Nanobody design against a bacterial RelE/StbE family toxin

The site on this toxin, an mRNA interferase from a bacterial type II toxin-antitoxin system, posed a problem of mixed chemistry. An exposed helix carried alanines and a valine, which offered a low, nonpolar surface, right beside an arginine and a glutamate of opposite charge. A binder had to cover the nonpolar part closely without burying the charged groups unpaired.

Target sequence: MAAYRVVLTPAAERQLAKMPHQAREMVAAVLVALGTNPRPTGCIKLSGTEDLWRIRVRQYRVIYQILDAELIVTIVKVGDRKDVYR

Starting nanobody sequence: QVQLVETGGGLVQAGGSLRLSCAASGSTFSSYVMGWFRQAPGKEREFVATIGGSGDDTYYADSVKGRFTISRDNGKNMVYLQMHSLKPEDTAIYYCAAIDPDDIGGGDGAAYWGQGTQVTVSS

Structure prediction before any mutation:
Amino acid sequence: MAAYRVVLTPAAERQLAKMPHQAREMVAAVLVALGTNPRPTGCIKLSGTEDLWRIRVRQYRVIYQILDAELIVTIVKVGDRKDVYR
Amino acid sequence: QVQLVETGGGLVQAGGSLRLSCAASGSTFSSYVMGWFRQAPGKEREFVATIGGSGDDTYYADSVKGRFTISRDNGKNMVYLQMHSLKPEDTAIYYCAAIDPDDIGGGDGAAYWGQGTQVTVSS
């Protein structure tokens, strides 16, 4: 039972900074929770070779990578559903 | 930096109630999202509840909805977790967390943590 270190890509940092204040607060709490359990109920593994995961927070989406060997969760993208898949 | 101290844990019978408190010291309390997490023996630390800086925006894990209430008093730098209808499955160490939404990837990780307070629910 290990805690994961949560890191954000520069893109994810910019995306989080653009959110309305209350949305940013709620998303931030979910990101911290991913560090304690990166595979919570409601997460979905995205198809492909990058081992990417998605979790929903109201209308927002968090795209992240889990590196079990390093105990790192990397937040790749964060944003409204219409923006995060661009 | 923020330092967090939890109090209010203890032994309670199933169906009972407890109120946990978290006292924060250090810099601007109202700018942090505050939360409660818990860790039962042999399990990963799990999310319980969070409350935004203004106190208006709360979010709960499904397992505690309707039984637990998070609140904060920014004048006293306090966060509370009111627990009702306690079950043996609620037995855990409960941790207070302070989350800076503008600095999640910062040096010491995503959050500041308290030392924890033990809650034991007997059947």
């Amino acid at each position: 039972m290990a805690a994961y270190r949560v890191v954000l890509t520069p893109a994810a940092e910019r995306q989080l900074a653009k959110m309305p204040h209350q949305a940013r607060e709620m998303v931030a709490a979910v990101l911290v929770a991913l560090g304690t359990n990166p595979r919570p109920t409601g997460c979905i593994k995205l198809s492909g070779t990058e081992d990417l995961w998605r979790i929903r927070v109201r209308q927002y989406r968090v795209i992240y990578q889990i590196l079990d060997a390093e105990l790192i969760v990397t937040i790749v993208k964060v944003g409204d559903r219409k923006d995060v898949y661009r | 930096q923020v330092q967090l101290v939890e109090t209010g844990g203890g032994l309670v019978q199933a169906g009972g109630s407890l109120r946990l408190s978290c006292a924060a010291s250090g810099s601007t309390f109202s700018s942090y999202v505050m939360g409660w997490f818990r860790q039962a023996p042999g399990k990963e630390r799990e999310f319980v509840a969070t409350i935004g800086g203004s106190g208006d925006d709360t979010y709960y894990a499904d397992s505690v909805k309707g039984r637990f209430t998070i609140s904060r008093d920014n004048g006293k730098n306090m966060v509370y977790l009111q627990m009702h209808s306690l079950k043996p499955e609620d037995t855990a160490i409960y941790y207070c967390a302070a989350i800076d939404p503008d600095d999640i990837g910062g040096g010491d990780g995503a959050a500041y943590w308290g030392q924890g307070t033990q809650v034991t629910v007997s059947s």

Residues are numbered sequentially along each chain, without an antibody numbering scheme, and all edits were in the binder. Every structure was a computed model, and every binding outcome was a prediction drawn from the modeled interface, not a measurement.

In the starting design, CDR3 residues I99, I104 and A111 covered a nonpolar patch formed by target L8, A28, A29, L31 and V32, with T50 of CDR2 also touching A29. Binder V33, G53 and P101 surrounded target E25, and binder D102 made a salt bridge with target R24. Framework residues F37, R45 and W113 met the far end of the helix, around target V32, A33 and T36. Each trial was compared with the working design, the best found up to that point, beginning with this one.

Trial 1. G53->N + I99->E was predicted to bind much more weakly and was discarded. The backbone of binder G53 had hydrogen-bonded to target E25, while I99 had rested on target A28, A29 and V32. The variant could not be placed reliably on the target, so its contacts were unknown. A carboxylate on that nonpolar surface would give up water without gaining a partner, a plausible cost, although the asparagine may also have contributed.

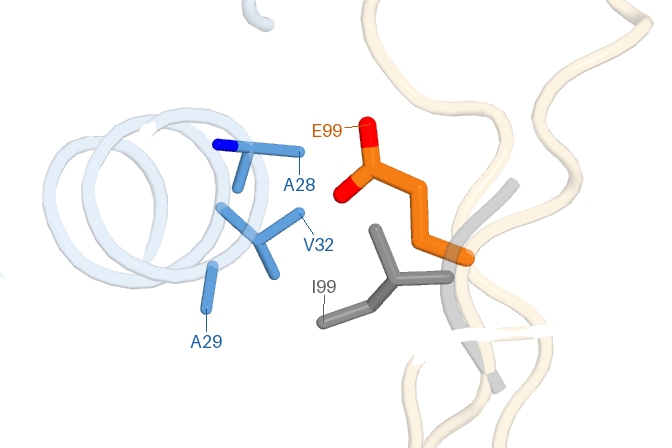
I99->E laid onto the earlier design's pose near target A28, A29 and V32, with the old side chain gray, the new one orange and target residues blue. Each close-up shows one of several predicted models, with close polar atoms joined by dashes; a bond that most other predictions lack is treated as absent in the text.

Trial 2. With V33->L + G52->K, predicted binding was reduced, and the starting design was retained. Binder V33 in CDR1 had packed against target E25, which G52 in CDR2 only grazed. A lysine might have been expected to pair with that glutamate, but no dependable model of the complex emerged. Both edits added bulk, so crowding beside the helix was one possible explanation.

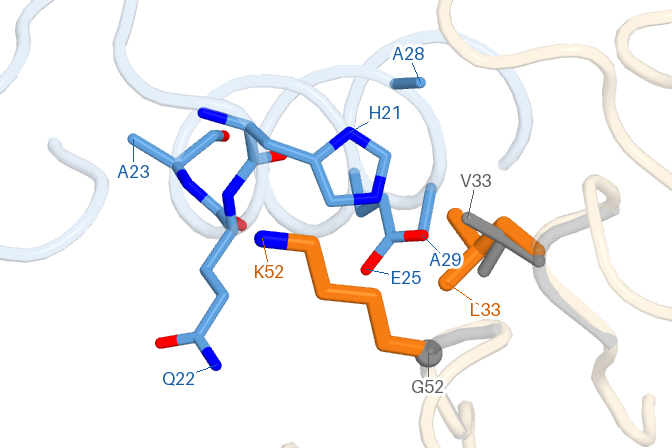
V33->L and G52->K superimposed on the earlier pose, near target Q22, E25 and A29.

Trial 3. I104->L + A110->P ranked far worse and was dropped. Binder I104 had lain against target L8, A28 and L31, whereas A110 had only brushed target V32. The variant had no convincing binding orientation. Leucine keeps the size of isoleucine but moves its branch, and proline restricts the backbone and removes an amide hydrogen. Either could have disturbed the fit of CDR3.

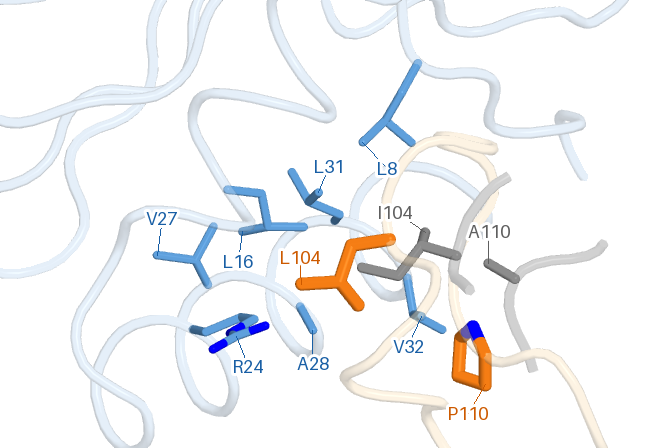
I104->L and A110->P placed on the earlier pose, with target L8, A28, L31 and V32.

Trial 4. D102->Y + A111->I gave a poorer predicted binder, which was not kept. Binder D102 had formed the salt bridge with target R24, and A111 had sat on target V32. The variant's placement was uncertain, but a neutral tyrosine could not have preserved the ion pair, and isoleucine needed more room than alanine. The two possible costs could not be separated.

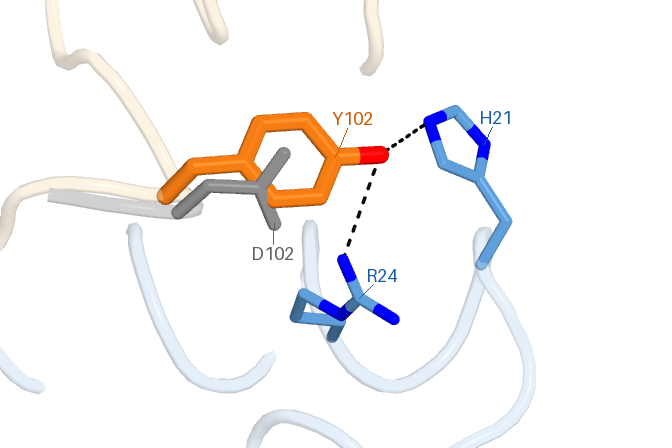
D102->Y beside target H21 and R24.

Trial 5. V33->S + G52->E was predicted to impair binding severely and was rejected. Both binder positions had faced target E25, the valine closely and the glycine marginally, and the model no longer settled on a trustworthy complex. Serine offered less surface for packing, and a new glutamate near the target's own may have been repelled by it.

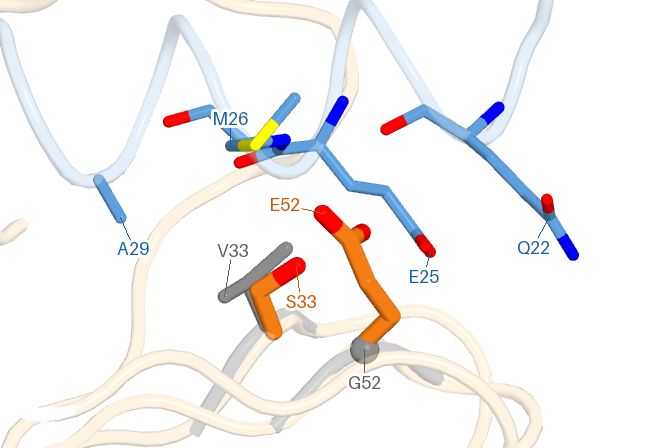
G52->E and V33->S laid onto the earlier pose, near target Q22, E25, M26 and A29.

Trial 6. Predicted binding was sharply reduced by V33->E + I104->V, so the working design stood. No reliable pose was available to inspect. Judging from the old contacts, the first edit put a negative charge where valine had touched target E25, and the second shortened a side chain that had reached target L8, A28 and L31. Repulsion, looser packing or both could have been responsible.

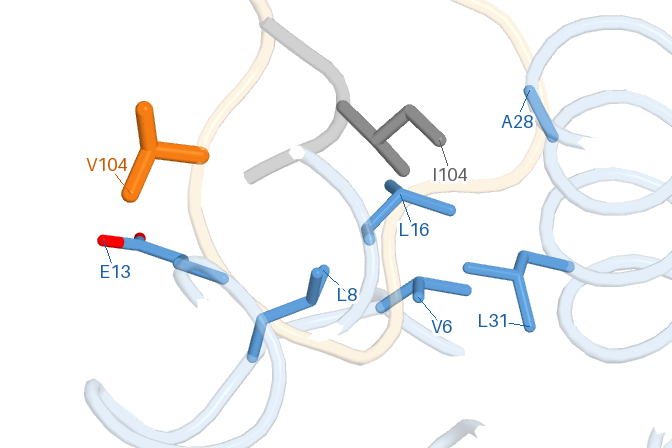
I104->V superimposed on the earlier pose, among target L8, L16, A28 and L31.

Trial 7. The single edit T50->N ranked much worse and was set aside. Binder T50 had packed on target A29, and without it the nanobody could not be positioned with confidence. Threonine is branched and carries a methyl group, whereas asparagine ends in a polar amide. The result suggested that the amide was a poor partner for the target's alanine, though an effect on the nanobody's own structure was also possible.

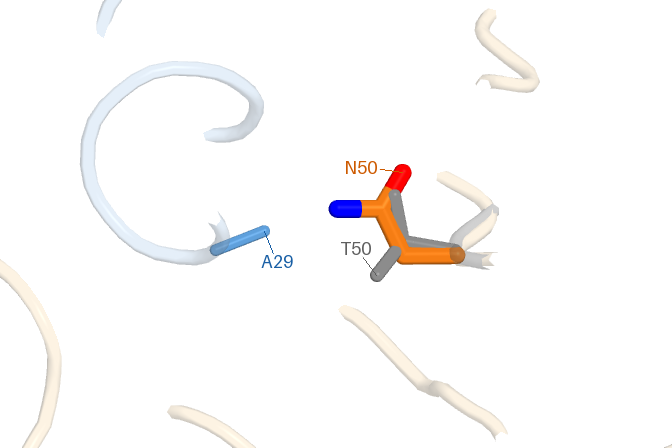
T50->N placed on the earlier pose, opposite target A29.

Trial 8. G53->S + G105->N was predicted to bind more tightly and became the working design. Binder S53 kept the backbone hydrogen bond to target E25 and added one from its side chain, a small hydroxyl being a natural donor to a carboxylate. In CDR3, G105 had grazed target V6 and L8, and N105 grazed only V6. Elsewhere, binder Y95 came to rest on target M1, and G107 formed a main-chain hydrogen bond with target V6. The serine offered the most direct explanation, but neither edit was tested alone.

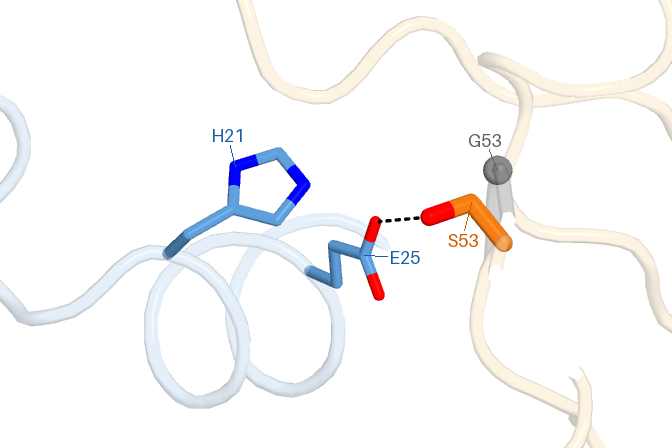
G53->S with target H21 and E25.

Trial 9. G52->A + I99->P made a far poorer predicted binder and was not carried forward. Binder G52 had been at the margin of target E25, and I99 had covered target A28, A29 and V32. The new complex was too uncertain to interpret. Proline probably could not reproduce the reach of isoleucine and may have bent the base of CDR3, while even a methyl group at position 52 might have been unwelcome.

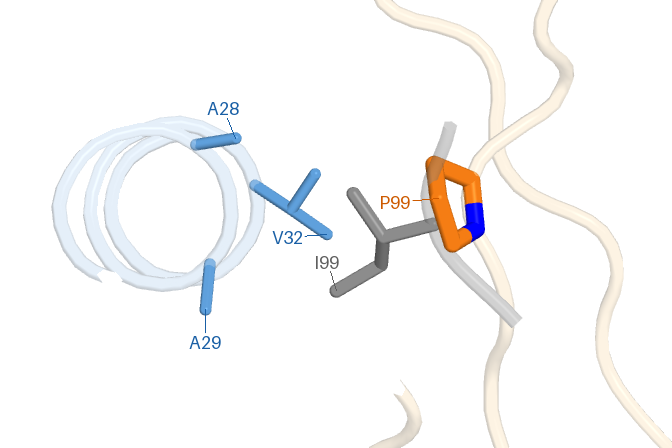
I99->P laid onto the earlier pose, facing target A28, A29 and V32.

Trial 10. On its own, D57->L was predicted to impair binding greatly, and it was discarded. In the working design, this CDR2 aspartate made a salt bridge with R58 in a target loop. The variant yielded no credible pose. Leucine could neither pair with a charge nor accept a hydrogen bond, so the loss suggested that this edge of the interface preferred a polar group.

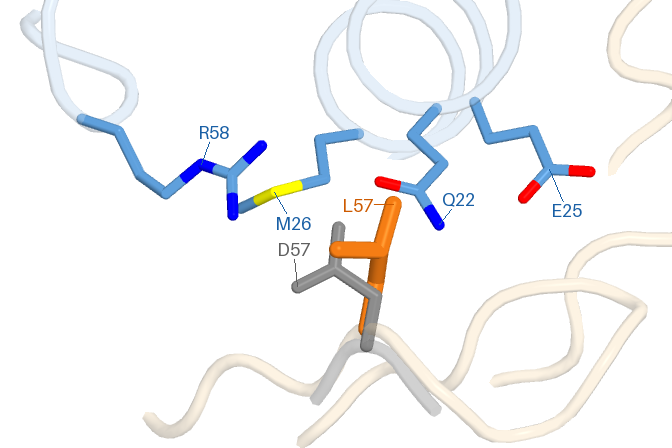
D57->L superimposed on the earlier pose, near target Q22, E25, M26 and R58.

Trial 11. D102->E + G109->D ranked far worse and was rejected. Binder D102 had been paired with target R24, and G109 had lightly touched target V32. The variant's contacts could not be established. Glutamate retained the charge at position 102 but lengthened its reach, which might have spoiled the salt bridge. Aspartate at 109 brought a charge toward a nonpolar surface, another plausible penalty.

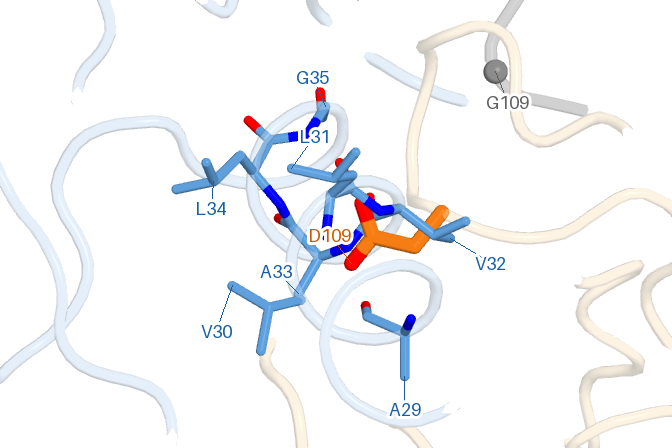
G109->D placed on the earlier pose, beside the target segment that includes L31, V32 and A33.

Trial 12. Predicted binding was improved by G107->R, which joined the working design. The glycine's main-chain hydrogen bond to target V6 disappeared, and the arginine made only glancing contact with target R5 and V6. Binder Y95 also left target M1. The gains lay nearby, where binder N105 now packed on target L8 and hydrogen-bonded to the L8 backbone and to target E13. Replacing a flexible glycine therefore seemed to help by reshaping the loop, since the new side chain itself touched so little.

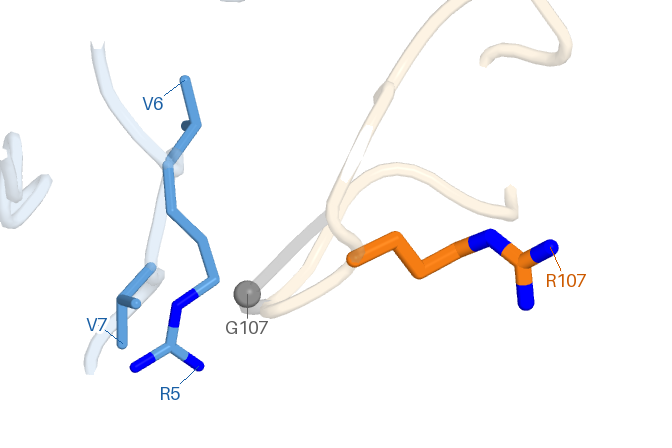
G107->R alongside target R5, V6 and V7.

Trial 13. P101->A + G109->F was a better predicted binder, and both edits were adopted. Binder P101 had packed on target E25. A101 touched both R24 and E25 and made a backbone hydrogen bond to R24. Binder G109 had lacked any persistent contact, whereas F109 lay across target V6, A28, L31 and V32 and formed a main-chain hydrogen bond with V6. An aromatic ring suited this nonpolar surface between strand and helix. The surrounding loop also adjusted: binder D102 gained a hydrogen bond to target H21, the G106 backbone gained one to target E13, and I104 traded target A28 for L16, while N105 released target L8. The benefit could not be assigned to either edit alone.

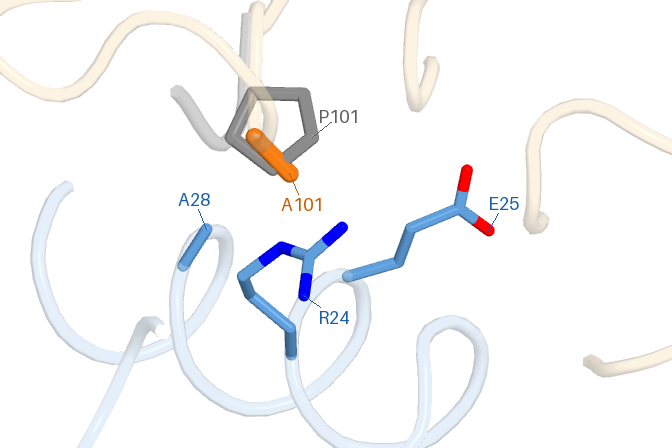
P101->A next to target R24, E25 and A28.

Trial 14. A101->L was predicted to bind far more weakly, so alanine stayed. The leucine still packed on target E25 but lost the alanine's packing and backbone hydrogen bond with target R24. Binder D102 also lost its salt bridge to R24 and its hydrogen bond to target H21, and I104 came away from target L8. This position had accommodated the compact proline and alanine, so the longer side chain probably pushed its neighbors out of place.

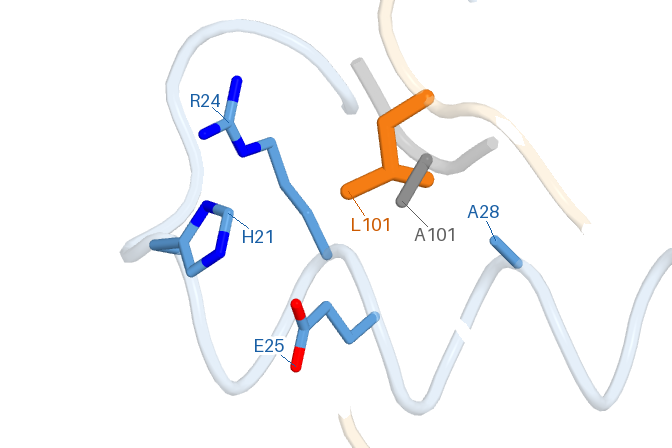
A101->L with target H21, R24, E25 and A28.

Trial 15. With I99->M, predicted binding was greatly reduced, and isoleucine was retained. Methionine kept contact with target A29 and V32 but not with A28. Binder A101 lost its backbone hydrogen bond to target R24, and framework E44 lost its contact with target N37. A new salt bridge between binder D108 and target R5 did not make up the difference. Nonpolar character alone was evidently insufficient, and the branched shape of isoleucine probably fitted the helix better than a flexible, straight chain.

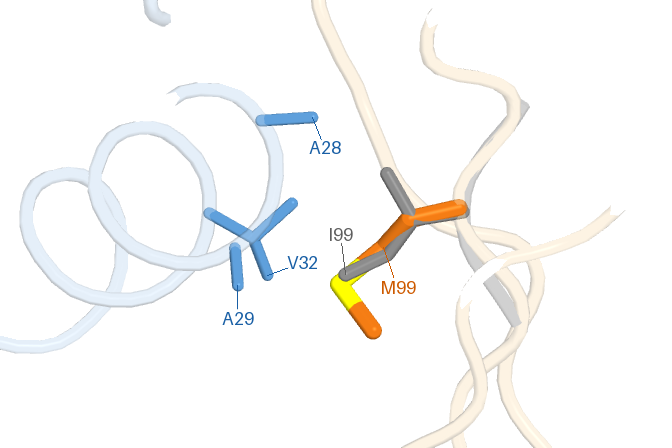
I99->M over target A28, A29 and V32.

Trial 16. D57->L, now made in the later working design, again ranked far worse and was dropped. Here the aspartate had packed on target Q22, and the leucine packed on target M26 instead. The nanobody shifted on the target, losing contacts from binder E44 to target N37, I104 to target L8, and G106 to target E13. The R58 salt bridge could not be the whole explanation, because it was not among this working design's contacts. Both results were consistent with a small polar residue helping to maintain the orientation of the binder.

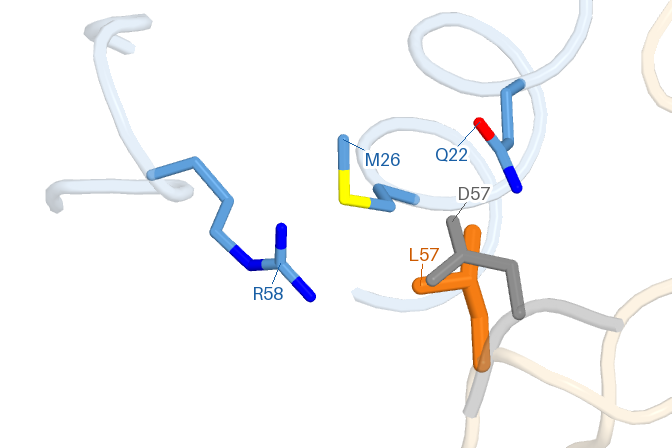
D57->L among target Q22, M26 and R58.

Trial 17. S31->N + R107->I was predicted to bind more weakly and was not adopted. Binder S31 in CDR1 had brushed target E25, and N31 made no lasting contact. R107 had skimmed target R5, V6 and V7, while I107 skimmed only V7. Such faint contacts did not explain the outcome or show which edit mattered.

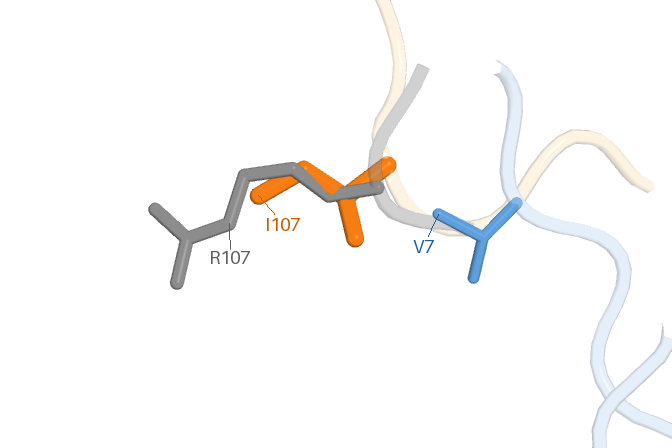
R107->I beside target V7.

The best design overall was the one from trial 13, carrying G53->S + P101->A + G105->N + G107->R + G109->F. It was predicted to bind much more tightly than the starting nanobody, and its interface was modeled with confidence.

Final nanobody sequence: QVQLVETGGGLVQAGGSLRLSCAASGSTFSSYVMGWFRQAPGKEREFVATIGSSGDDTYYADSVKGRFTISRDNGKNMVYLQMHSLKPEDTAIYYCAAIDADDINGRDFAAYWGQGTQVTVSS

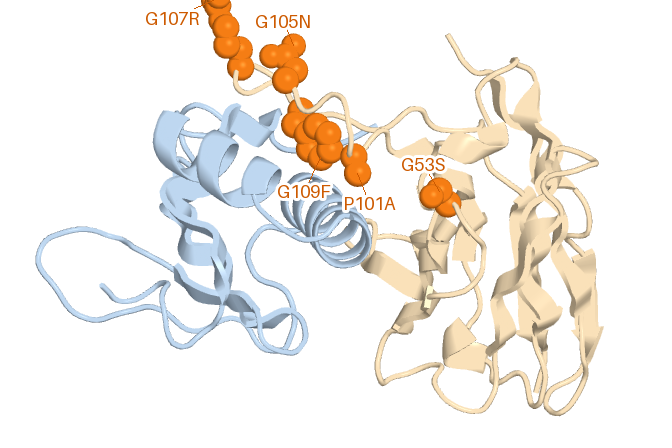
The whole final complex, with the target pale blue, the binder pale orange and the side chains that differ from the start shown as orange spheres.

For this target, the predictions favored closely fitted nonpolar cover for the helix. Binder I99 lay on target A28, A29 and V32, F109 reached between the helix and target V6, and I104 met target L8 and L16. Binder T50, A111, F37 and W113 extended the cover from target A29 to T36, with E44 and R45 at the rim.

Around the charged residues, the predictions favored short side chains: S53 as a donor to target E25 with V33 packed alongside, a compact A101, and D102 paired with target R24 and H21. Aspartate was preferred to leucine at binder position 57. Along the target strand, the favored CDR3 loop made main-chain hydrogen bonds from G106 to L8 and from F109 to V6, and arginine at 107 ranked above glycine despite little direct contact.

The clearest changes to avoid, each tested alone, were asparagine at binder position 50, leucine at 57 or 101, and methionine at 99. Evidence from paired edits was less certain, but it also argued against acidic residues facing the nonpolar patch or target E25, new prolines in CDR3, and replacing G52.